The target was a DUF4054 domain-containing protein from Oscillospiraceae.

Target sequence: MSLKNVTDRFLMLSGLGESDLKRWTPLCRDSLEYIESRLKNKDNSNENVCRISSAAAALAYYSYCLTTGTSGNPKRFKAGDIEIEQDYTQLTESAKALWLCEKEKISDLLKEEGFYFGRIIT

Starting nanobody, numbered sequentially along the chain: QVQLQESGGGLVQPGGSLRLSCAASGSIFSSNFMGWYRQAPGKQREPVAISILGSFLFYAEPVKGRFTISRDNAQNKVYLQMNSLKPEDTAVYYCWLDEPFGDDESWGQGTQVTVSS

The two are predicted to dock like this:
Amino acid sequence: MSLKNVTDRFLMLSGLGESDLKRWTPLCRDSLEYIESRLKNKDNSNENVCRISSAAAALAYYSYCLTTGTSGNPKRFKAGDIEIEQDYTQLTESAKALWLCEKEKISDLLKEEGFYFGRIIT
Amino acid sequence: QVQLQESGGGLVQPGGSLRLSCAASGSIFSSNFMGWYRQAPGKQREPVAISILGSFLFYAEPVKGRFTISRDNAQNKVYLQMNSLKPEDTAVYYCWLDEPFGDDESWGQGTQVTVSS
Repeated sequence: MSLKNVTDRFLMLSGLGESDLKRWTPLCRDSLEYIESRLKNKDNSNENVCRISSAAAALAYYSYCLTTGTSGNPKRFKAGDIEIEQDYTQLTESAKALWLCEKEKISDLLKEEGFYFGRIIT
Repeated sequence: QVQLQESGGGLVQPGGSLRLSCAASGSIFSSNFMGWYRQAPGKQREPVAISILGSFLFYAEPVKGRFTISRDNAQNKVYLQMNSLKPEDTAVYYCWLDEPFGDDESWGQGTQVTVSS
């Protein structure tokens, strides 16, 4: 899987710039590897690689939001004369919801947990 | 559903140490999200220390260098070593688990940590 696809999407999700990639590429890499450990097959079509990369970016973004919450203060920013304060709890909840959505989109690629040997085969 | 049980809270003097423990009821692999949150009276619950994907450890700024999260995957336990405790660390501490491929996050019942002279 292409790490670049993951980092590109992570930057889109986080709003960070390419100057931040040195700091956050390891998180993106580990998120991709975590998902790859759960895949049925190591070889995947280009379409499947795109879906996997999108899910890995969402997981990395959720992880990033968890770390932003540990840094303390809410961010403040301006849009013209209006000051907007981000709520880190809401950002983290939205990031988790995005991850769950992306996880579902790759559910056909994941190892089957509902079936056994060691889960029941129907 | 994983059940979490915390232990190790109590009363301690400033500068003292405590070790919190969190036992999980099921098998947990090193790639899980695990951590500690805290809530002081009148404040929102905040993250303290989080272990992500088995390889990343994140600490809130007020606790960096004083607190250390660790885990024992064989025993399915997570620990929080708290050194150089300050009155500002007084809170209820909650163990937290979230499995990215699981259904729901799990929280412990909380353990009181009180730092006062």

Every structure and binding effect described here was computed, and none was measured.

## Round 1

We began with I52L, L53A and F56A in the nanobody's CDR2, and F101L in CDR3. On the target, I52 touched L66, L53 lay against D30, S31 and Y34, and F56 covered P26, L27 and D30. F101 reached Y34, I35, R38, W99, K103 and L110.

The variant scored far below the starting design, which remained the baseline. No reliable pose emerged. Trimming several hydrophobic side chains at once probably removed too much packing surface.

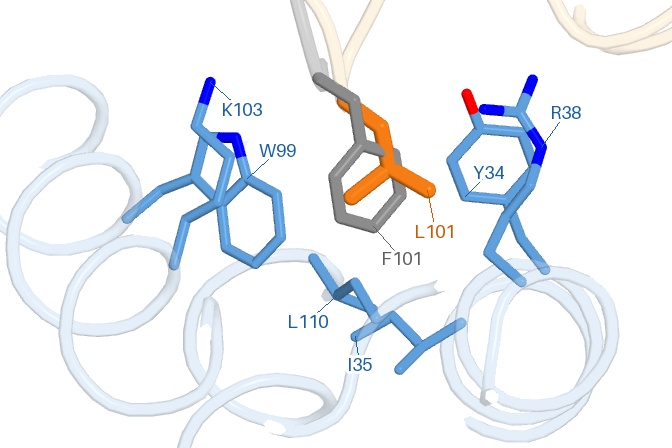
F101L among target Y34, R38, W99 and K103, with the old side chain gray, the new one orange and target residues blue. Dashes in these pictures mark polar contacts in a single prediction; the text goes by what most predictions agree on, which may be fewer bonds.

## Round 2

Next came D98E and F101M in CDR3. D98 hydrogen-bonded to target Y62 and formed a salt bridge with K96, while F101 occupied the patch around Y34 and W99.

The modelled interaction got stronger, and both mutations entered the baseline. In a shifted pose, E98 kept its polar partners and added packing against Y62. M101 retained much of the patch and made backbone hydrogen bonds to Y34 and K103. Extra reach and flexibility may have helped the loop settle.

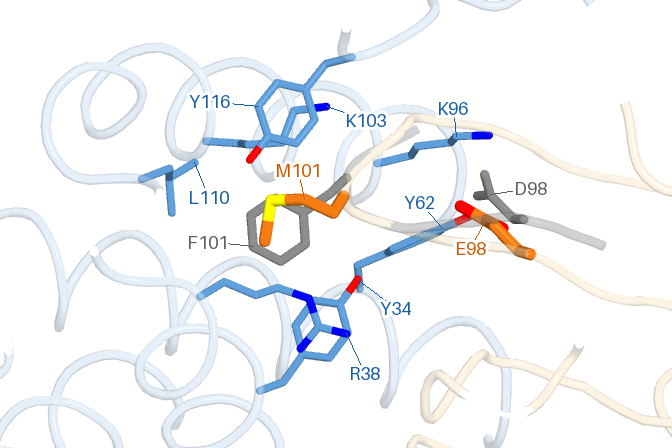
F101M and D98E with target Y34, R38, Y62, K96 and K103.

## Round 3

S30I changed a CDR1 residue with no lasting target contact. M101T replaced the methionine nestled against target Y34, R38, W99 and K103.

This pair was predicted to impair binding severely and was dropped. The pose moved, I30 still found no partner, and T101 only grazed target L100 and K103. A short, branched side chain probably could not span this patch.

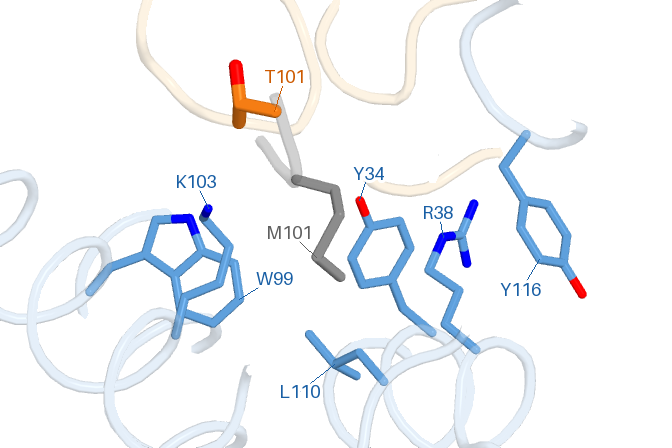
M101T with target Y34, R38, W99 and K103.

## Round 4

In CDR2 we tried L53F and F56H. L53 now rested on target D30 and Y34, and F56 on W24, P26 and L27.

The variant outperformed the baseline in silico and replaced it. F53 spread across target L27, D30, S31, Y34 and L59, while H56 packed against P26, L27 and D30 and hydrogen-bonded to D30. Plausibly, one ring filled the space better and the other suited its acidic neighbour.

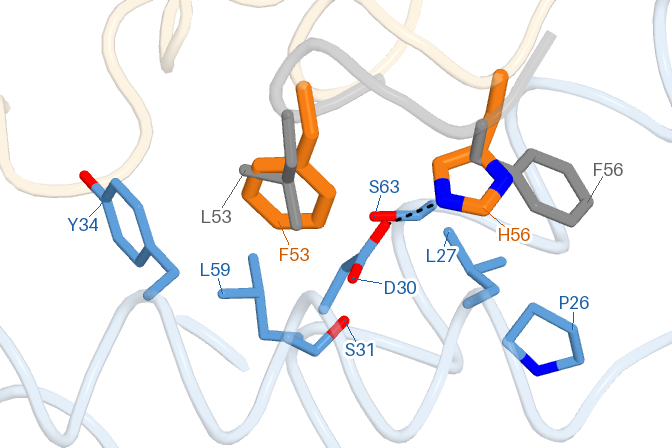
L53F and F56H with target P26, L27, D30, S31, Y34 and L59.

## Round 5

This round combined F29S, S31I, E98D and P100L. Binder F29 had no stable contact, and binder S31 touched target Y34 and hydrogen-bonded to R38. E98 held Y62 and K96, and P100 sat against Y34 and W99.

Predicted binding was essentially unchanged, so the baseline stayed. I31 lost the serine's contacts, D98 kept the glutamate's partners, and L100 reached target L59 while preserving the backbone hydrogen bond to W99. Small gains and losses may have cancelled.

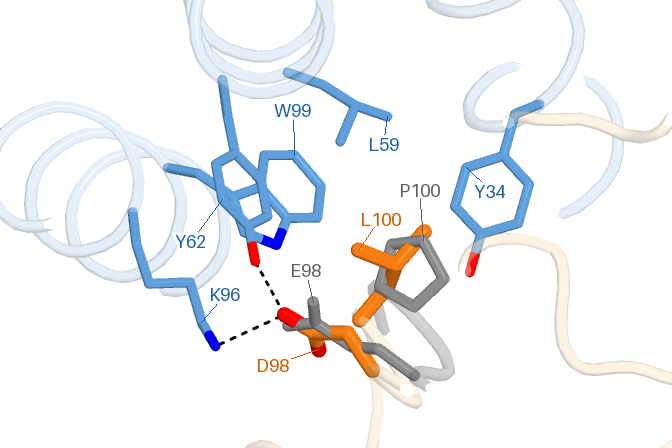
P100L and E98D with target Y34, L59, Y62, K96 and W99.

## Round 6

S27V and F33D both fell in CDR1. S27 made no steady contact, whereas F33 lay on target L59, Y62 and L66.

The modelled interaction became much weaker, and we kept neither mutation. The nanobody adopted a different pose, with V27 on target F115 and D33 engaging W99 and K103. Swapping a ring for a charge on a hydrophobic surface likely undid the original arrangement.

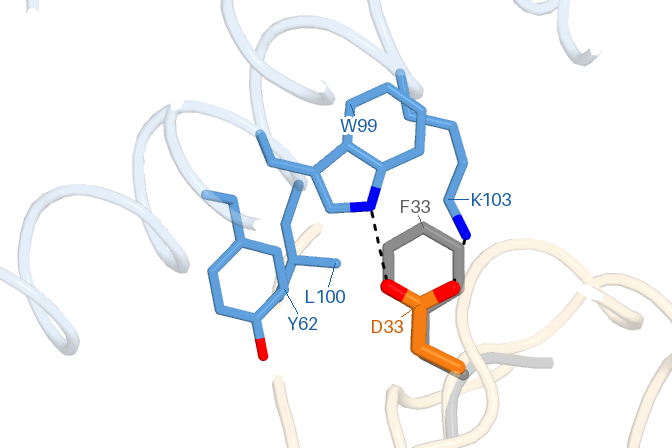
F33D with target Y62, W99, L100 and K103, with the old binder laid onto the new pose.

## Round 7

Here the mutations were S27T, F53M, Y59G and P100G. Binder S27 had no regular partner and Y59 only brushed target T70. F53 spanned the patch between L27, Y34 and L59, and P100 touched Y34 and W99.

This design underperformed badly in silico and was set aside. The pose shifted, M53 held only Y34, and G100 lost the proline's packing. Reduced coverage and the flexibility of the added glycines could both have contributed.

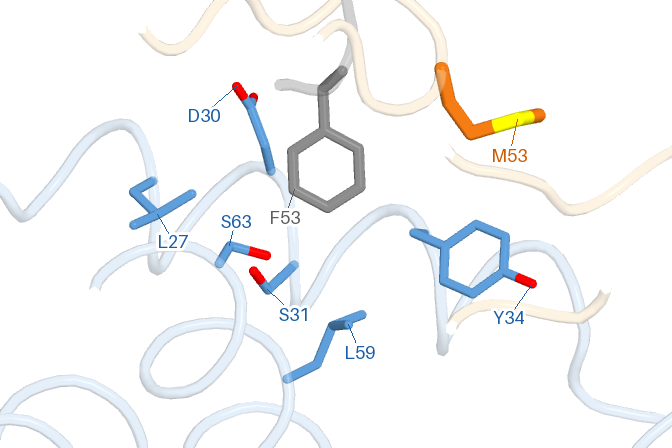
F53M with target L27, D30, S31, Y34 and L59.

## Round 8

I28L and N32D altered two CDR1 residues, neither in steady contact with the target.

The pair scored level with the baseline and was not retained. L28 skimmed target Y116, and D32 packed against Y34 and formed a salt bridge with R38. As the pose shifted, binder S31 lost those same partners, so the design may simply have traded contacts.

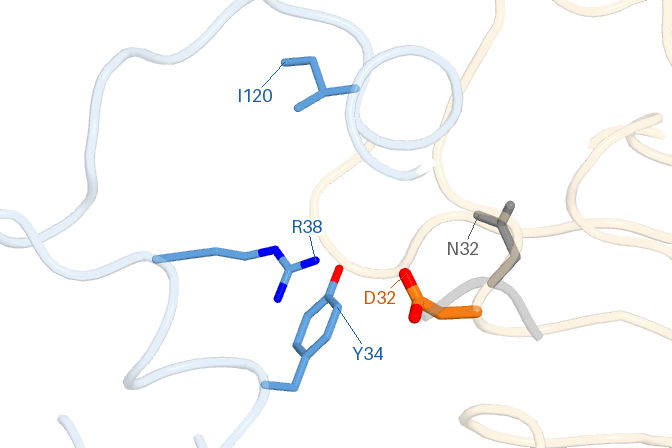
N32D with target Y34, R38 and I120.

## Round 9

We then tested I28T, I52Y, F53L and L97I. Binder I28 and L97 lacked stable contacts, I52 lightly touched target L27, S63 and L66, and F53 covered its patch beside Y34.

The prediction was for much weaker binding, leaving the baseline in place. Y52 packed against target L27, S63 and T67, but L53 kept only S31 and Y34, and binder F33 lost L59 in the shifted pose. The tyrosine apparently could not compensate, and may itself have crowded the site.

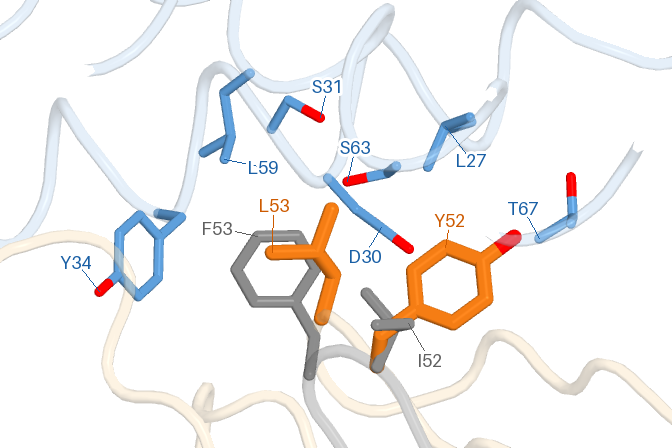
F53L and I52Y with target L27, S31, Y34, L59, S63 and T67.

## Round 10

F53L returned alongside S27A, Y59L and D104S. Of the original residues, only F53 packed firmly, on its usual patch; Y59 grazed target T70.

The variant scored below the baseline and was discarded. L53 reached target D30, S31 and Y34 but missed L27 and L59. The other mutated positions gained nothing, making the lost ring a likely, though unisolated, cause.

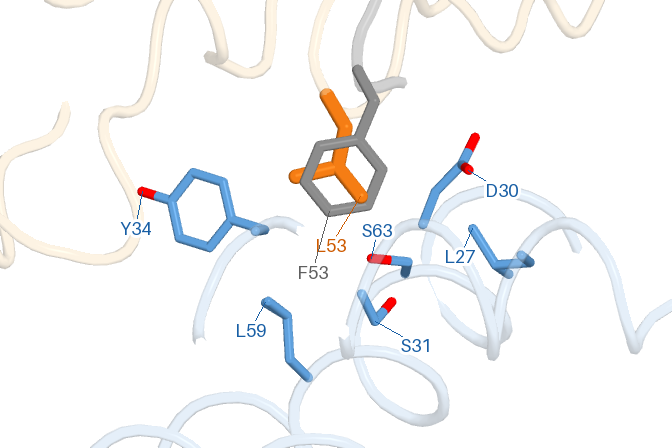
F53L with target L27, D30, S31, Y34 and L59.

## Round 11

F53S was joined by W96Y, L97V and D103Y in CDR3. Besides F53's patch, these covered W96's contact with target L66 and D103's light touch on L100 and K103. L97 had no steady partner.

Modelled binding weakened sharply, and the baseline stood. No dependable pose was found, so there were no new contacts to interpret. Shrinking two interface aromatics together was a plausible cause.

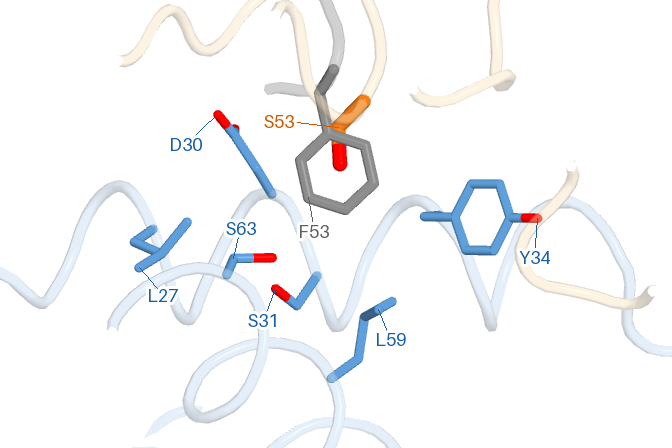
F53S with target L27, D30, S31, Y34 and L59.

## Round 12

The next pair was F58V in CDR2 and P100M in CDR3. F58 lay on target W24 and T67, and P100 on Y34 and W99.

They made no appreciable difference in silico and were left out. V58 exchanged W24 for T70 and S71. M100 added L59 and Y62, though binder F33 lost L59. The packing seemed to have been redistributed with little net gain.

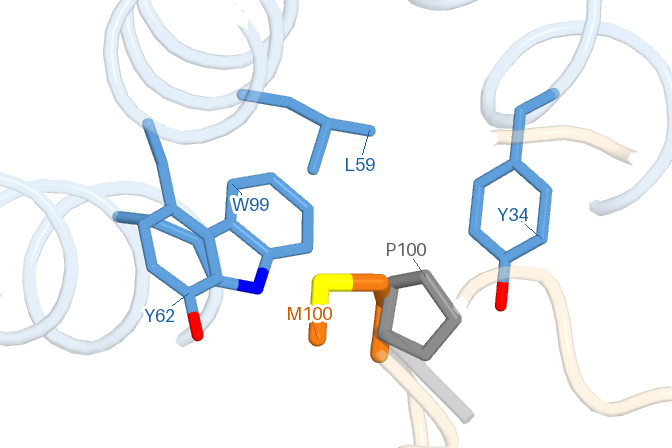
P100M with target Y34, L59, Y62 and W99.

## Round 13

G26F changed a CDR1 residue without lasting contacts. M101Q replaced the methionine packed against target Y34, R38, K103 and L110.

The modelled interaction held steady, and the baseline was kept. F26 only skirted target R119. Q101 preserved the backbone hydrogen bonds to Y34 and K103 and added hydrogen bonds to R38 and E113. A long, unbranched polar side chain apparently suited this partly charged patch too.

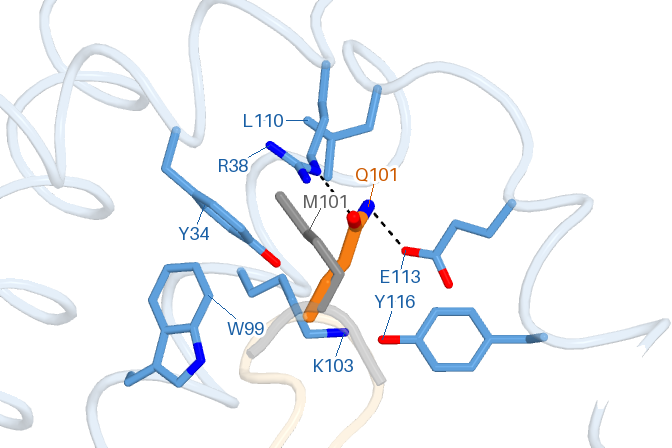
M101Q with target Y34, R38, K103, L110 and E113.

## Round 14

We tried F58R with E98M. F58 touched target W24 and T67, while E98 bonded to Y62 and K96.

These mutations were predicted to impair binding and were rejected. R58 hydrogen-bonded to the backbone of T67 but brought its positive charge near target R23. M98 still packed on Y62 and K96, without the hydrogen bond or salt bridge. Either electrostatic change could explain the decline.

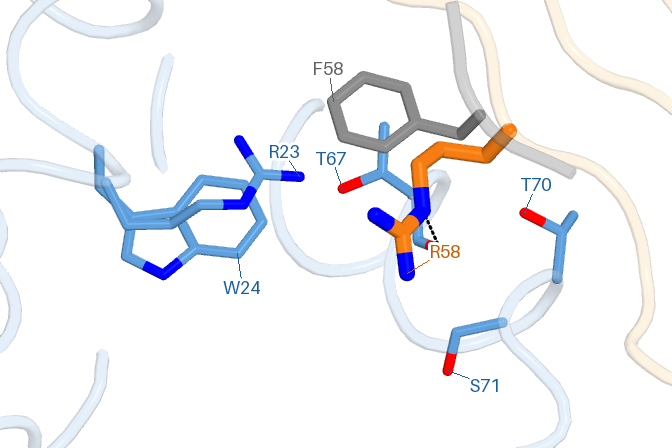
F58R with target R23, W24 and T67.

## Round 15

This round brought S27M, N32D and F33W in CDR1, and I50L in CDR2. S27 and N32 had no steady partners, F33 lay on target L59, Y62 and L66, and I50 brushed L66 and T70.

The design scored above the baseline, and all four mutations were carried forward. W33 added target S63, and L50 packed against L66 and T67. Target R119 gained a backbone hydrogen bond from M27 and a salt bridge from D32, and framework Y37 hydrogen-bonded to target Y88. Fuller packing and the R119 contacts may have worked together, since N32D had brought no gain when paired with I28L.

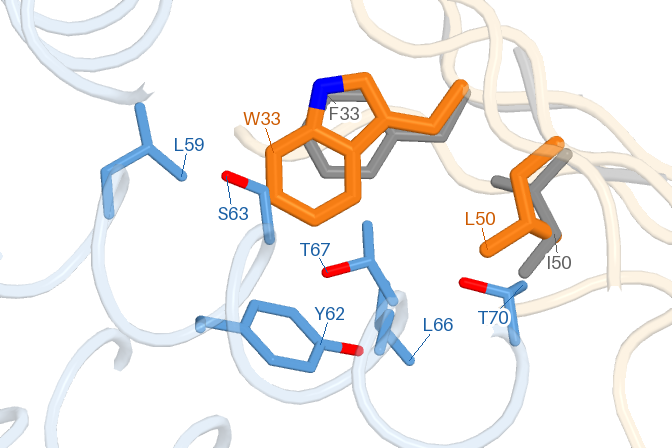
F33W and I50L with target L59, Y62, S63, L66 and T67.

## Round 16

Next were F29Y, F53M, E98D and G102N. F29 now rested on target F117, G118 and R119. F53 held its patch, E98 engaged Y62 and K96, and G102 skimmed L100 and K103.

The variant fell far below the baseline in silico and was abandoned. Y29 moved toward target Y116, M53 lost L27 and Y34, and D98 kept its polar bonds but not its packing. N102 made no stable contact. Aspartate at 98 had been tolerated in round 5, so suspicion fell more on the other mutations.

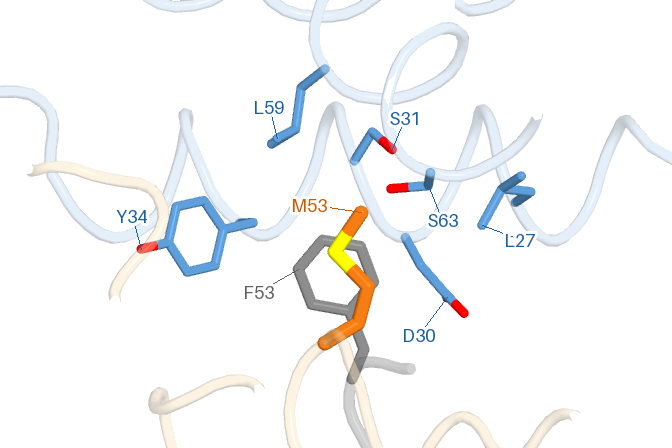
F53M with target L27, D30, S31, Y34 and L59.

## Round 17

W33F was paired with P100L. W33 covered target L59, Y62, S63 and L66, while P100 touched Y34 and hydrogen-bonded through its backbone to W99.

The modelled interaction got weaker, so neither was adopted. F33 lost target L59, which L100 picked up while switching its backbone bond to K103. The framework contacts with target Y88 also disappeared. Because P100L had been tolerated earlier, the smaller ring was the likelier cause.

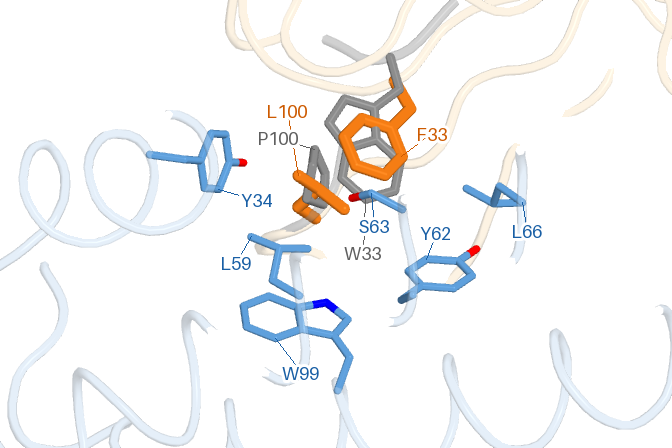
W33F and P100L with target Y34, L59, Y62, S63, L66 and W99.

## Round 18

D103E and E105Q both lay in CDR3. D103 lightly touched target K96, L100 and K103, and E105 formed a salt bridge with K96.

Predicted binding hardly moved, and the baseline remained. E103 made a backbone hydrogen bond to K96, and Q105 hydrogen-bonded to Y62. These bonds may have offset the lost salt bridge.

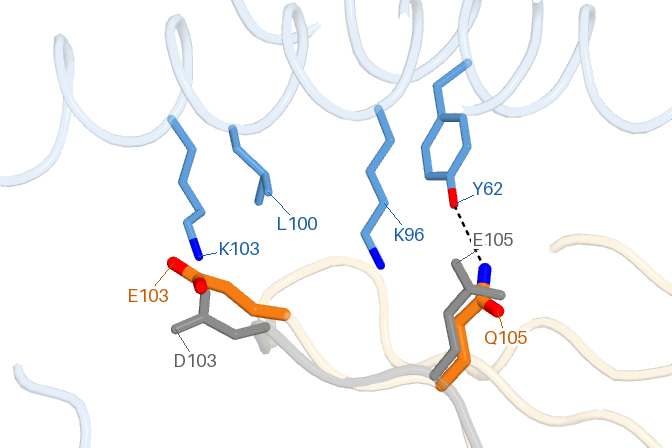
D103E and E105Q with target Y62, K96, L100 and K103.

## Round 19

We tested S31D with F58L. Binder S31 touched target Y34 and hydrogen-bonded to R38, and F58 lay on W24 and T67.

The pair underperformed in silico and was not kept. D31 gained a salt bridge with R38, but L58 lost W24, and binder Y37 lost its hydrogen bond to Y88. Since F58V had given up W24 without a net cost, the contacts did not fully explain this result.

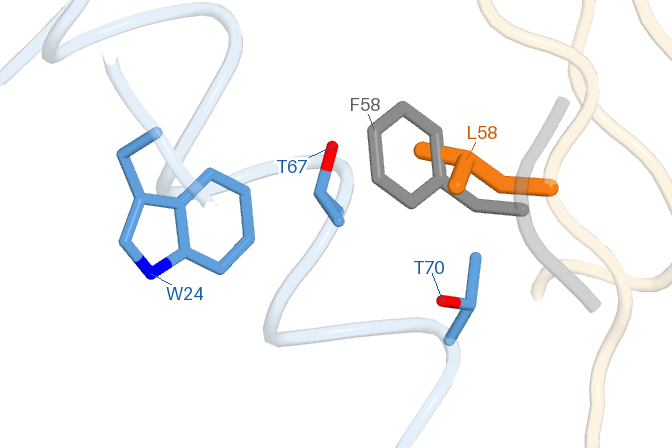
F58L with target W24, T67 and T70.

## What the predictions favor

The best design came from round 15 and carried S27M, N32D, F33W, I50L, L53F, F56H, D98E and F101M. It scored far above the start, with a confidently predicted interface.

Its sequence: QVQLQESGGGLVQPGGSLRLSCAASGMIFSSDWMGWYRQAPGKQREPVALSIFGSHLFYAEPVKGRFTISRDNAQNKVYLQMNSLKPEDTAVYYCWLEEPMGDDESWGQGTQVTVSS

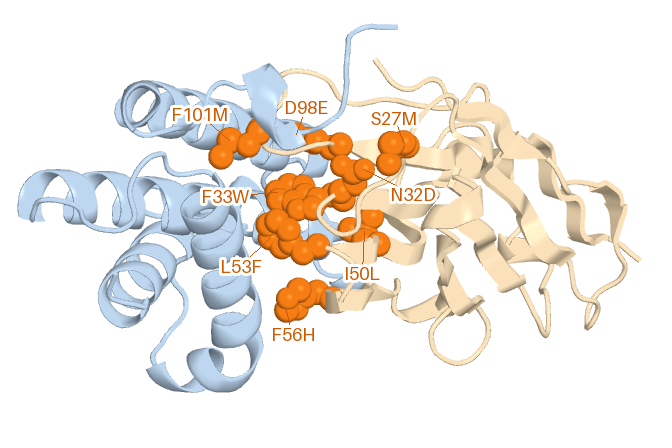
The whole final complex, with the target pale blue, the binder pale orange and side chains that differ from the start as orange spheres.

The predictions favor aromatic rings at two binder positions: tryptophan at 33, over target L59, Y62, S63 and L66, and phenylalanine at 53, between L27, Y34 and L59. Every design that replaced F53 scored lower, although always with other mutations present. Nearby, the models favor leucine at 50 against target L66 and T67, and histidine at 56 beside D30.

In CDR3, they favor an acid at 98 for target Y62 and K96, and a long, flexible residue at 101, such as methionine or glutamine, near Y34, R38 and K103. Position 100 could accept proline, leucine or methionine, depending on context. In CDR1, the best design held the target's F117 to R119 stretch through F29, the backbone of M27 and the charge of D32.

The predictions argue against a charge at 33, smaller or non-aromatic residues at 53, threonine at 101, and probably arginine at 58 near target R23. An added salt bridge was no guarantee of stronger predicted binding; the gains came when polar contacts accompanied well-preserved hydrophobic packing.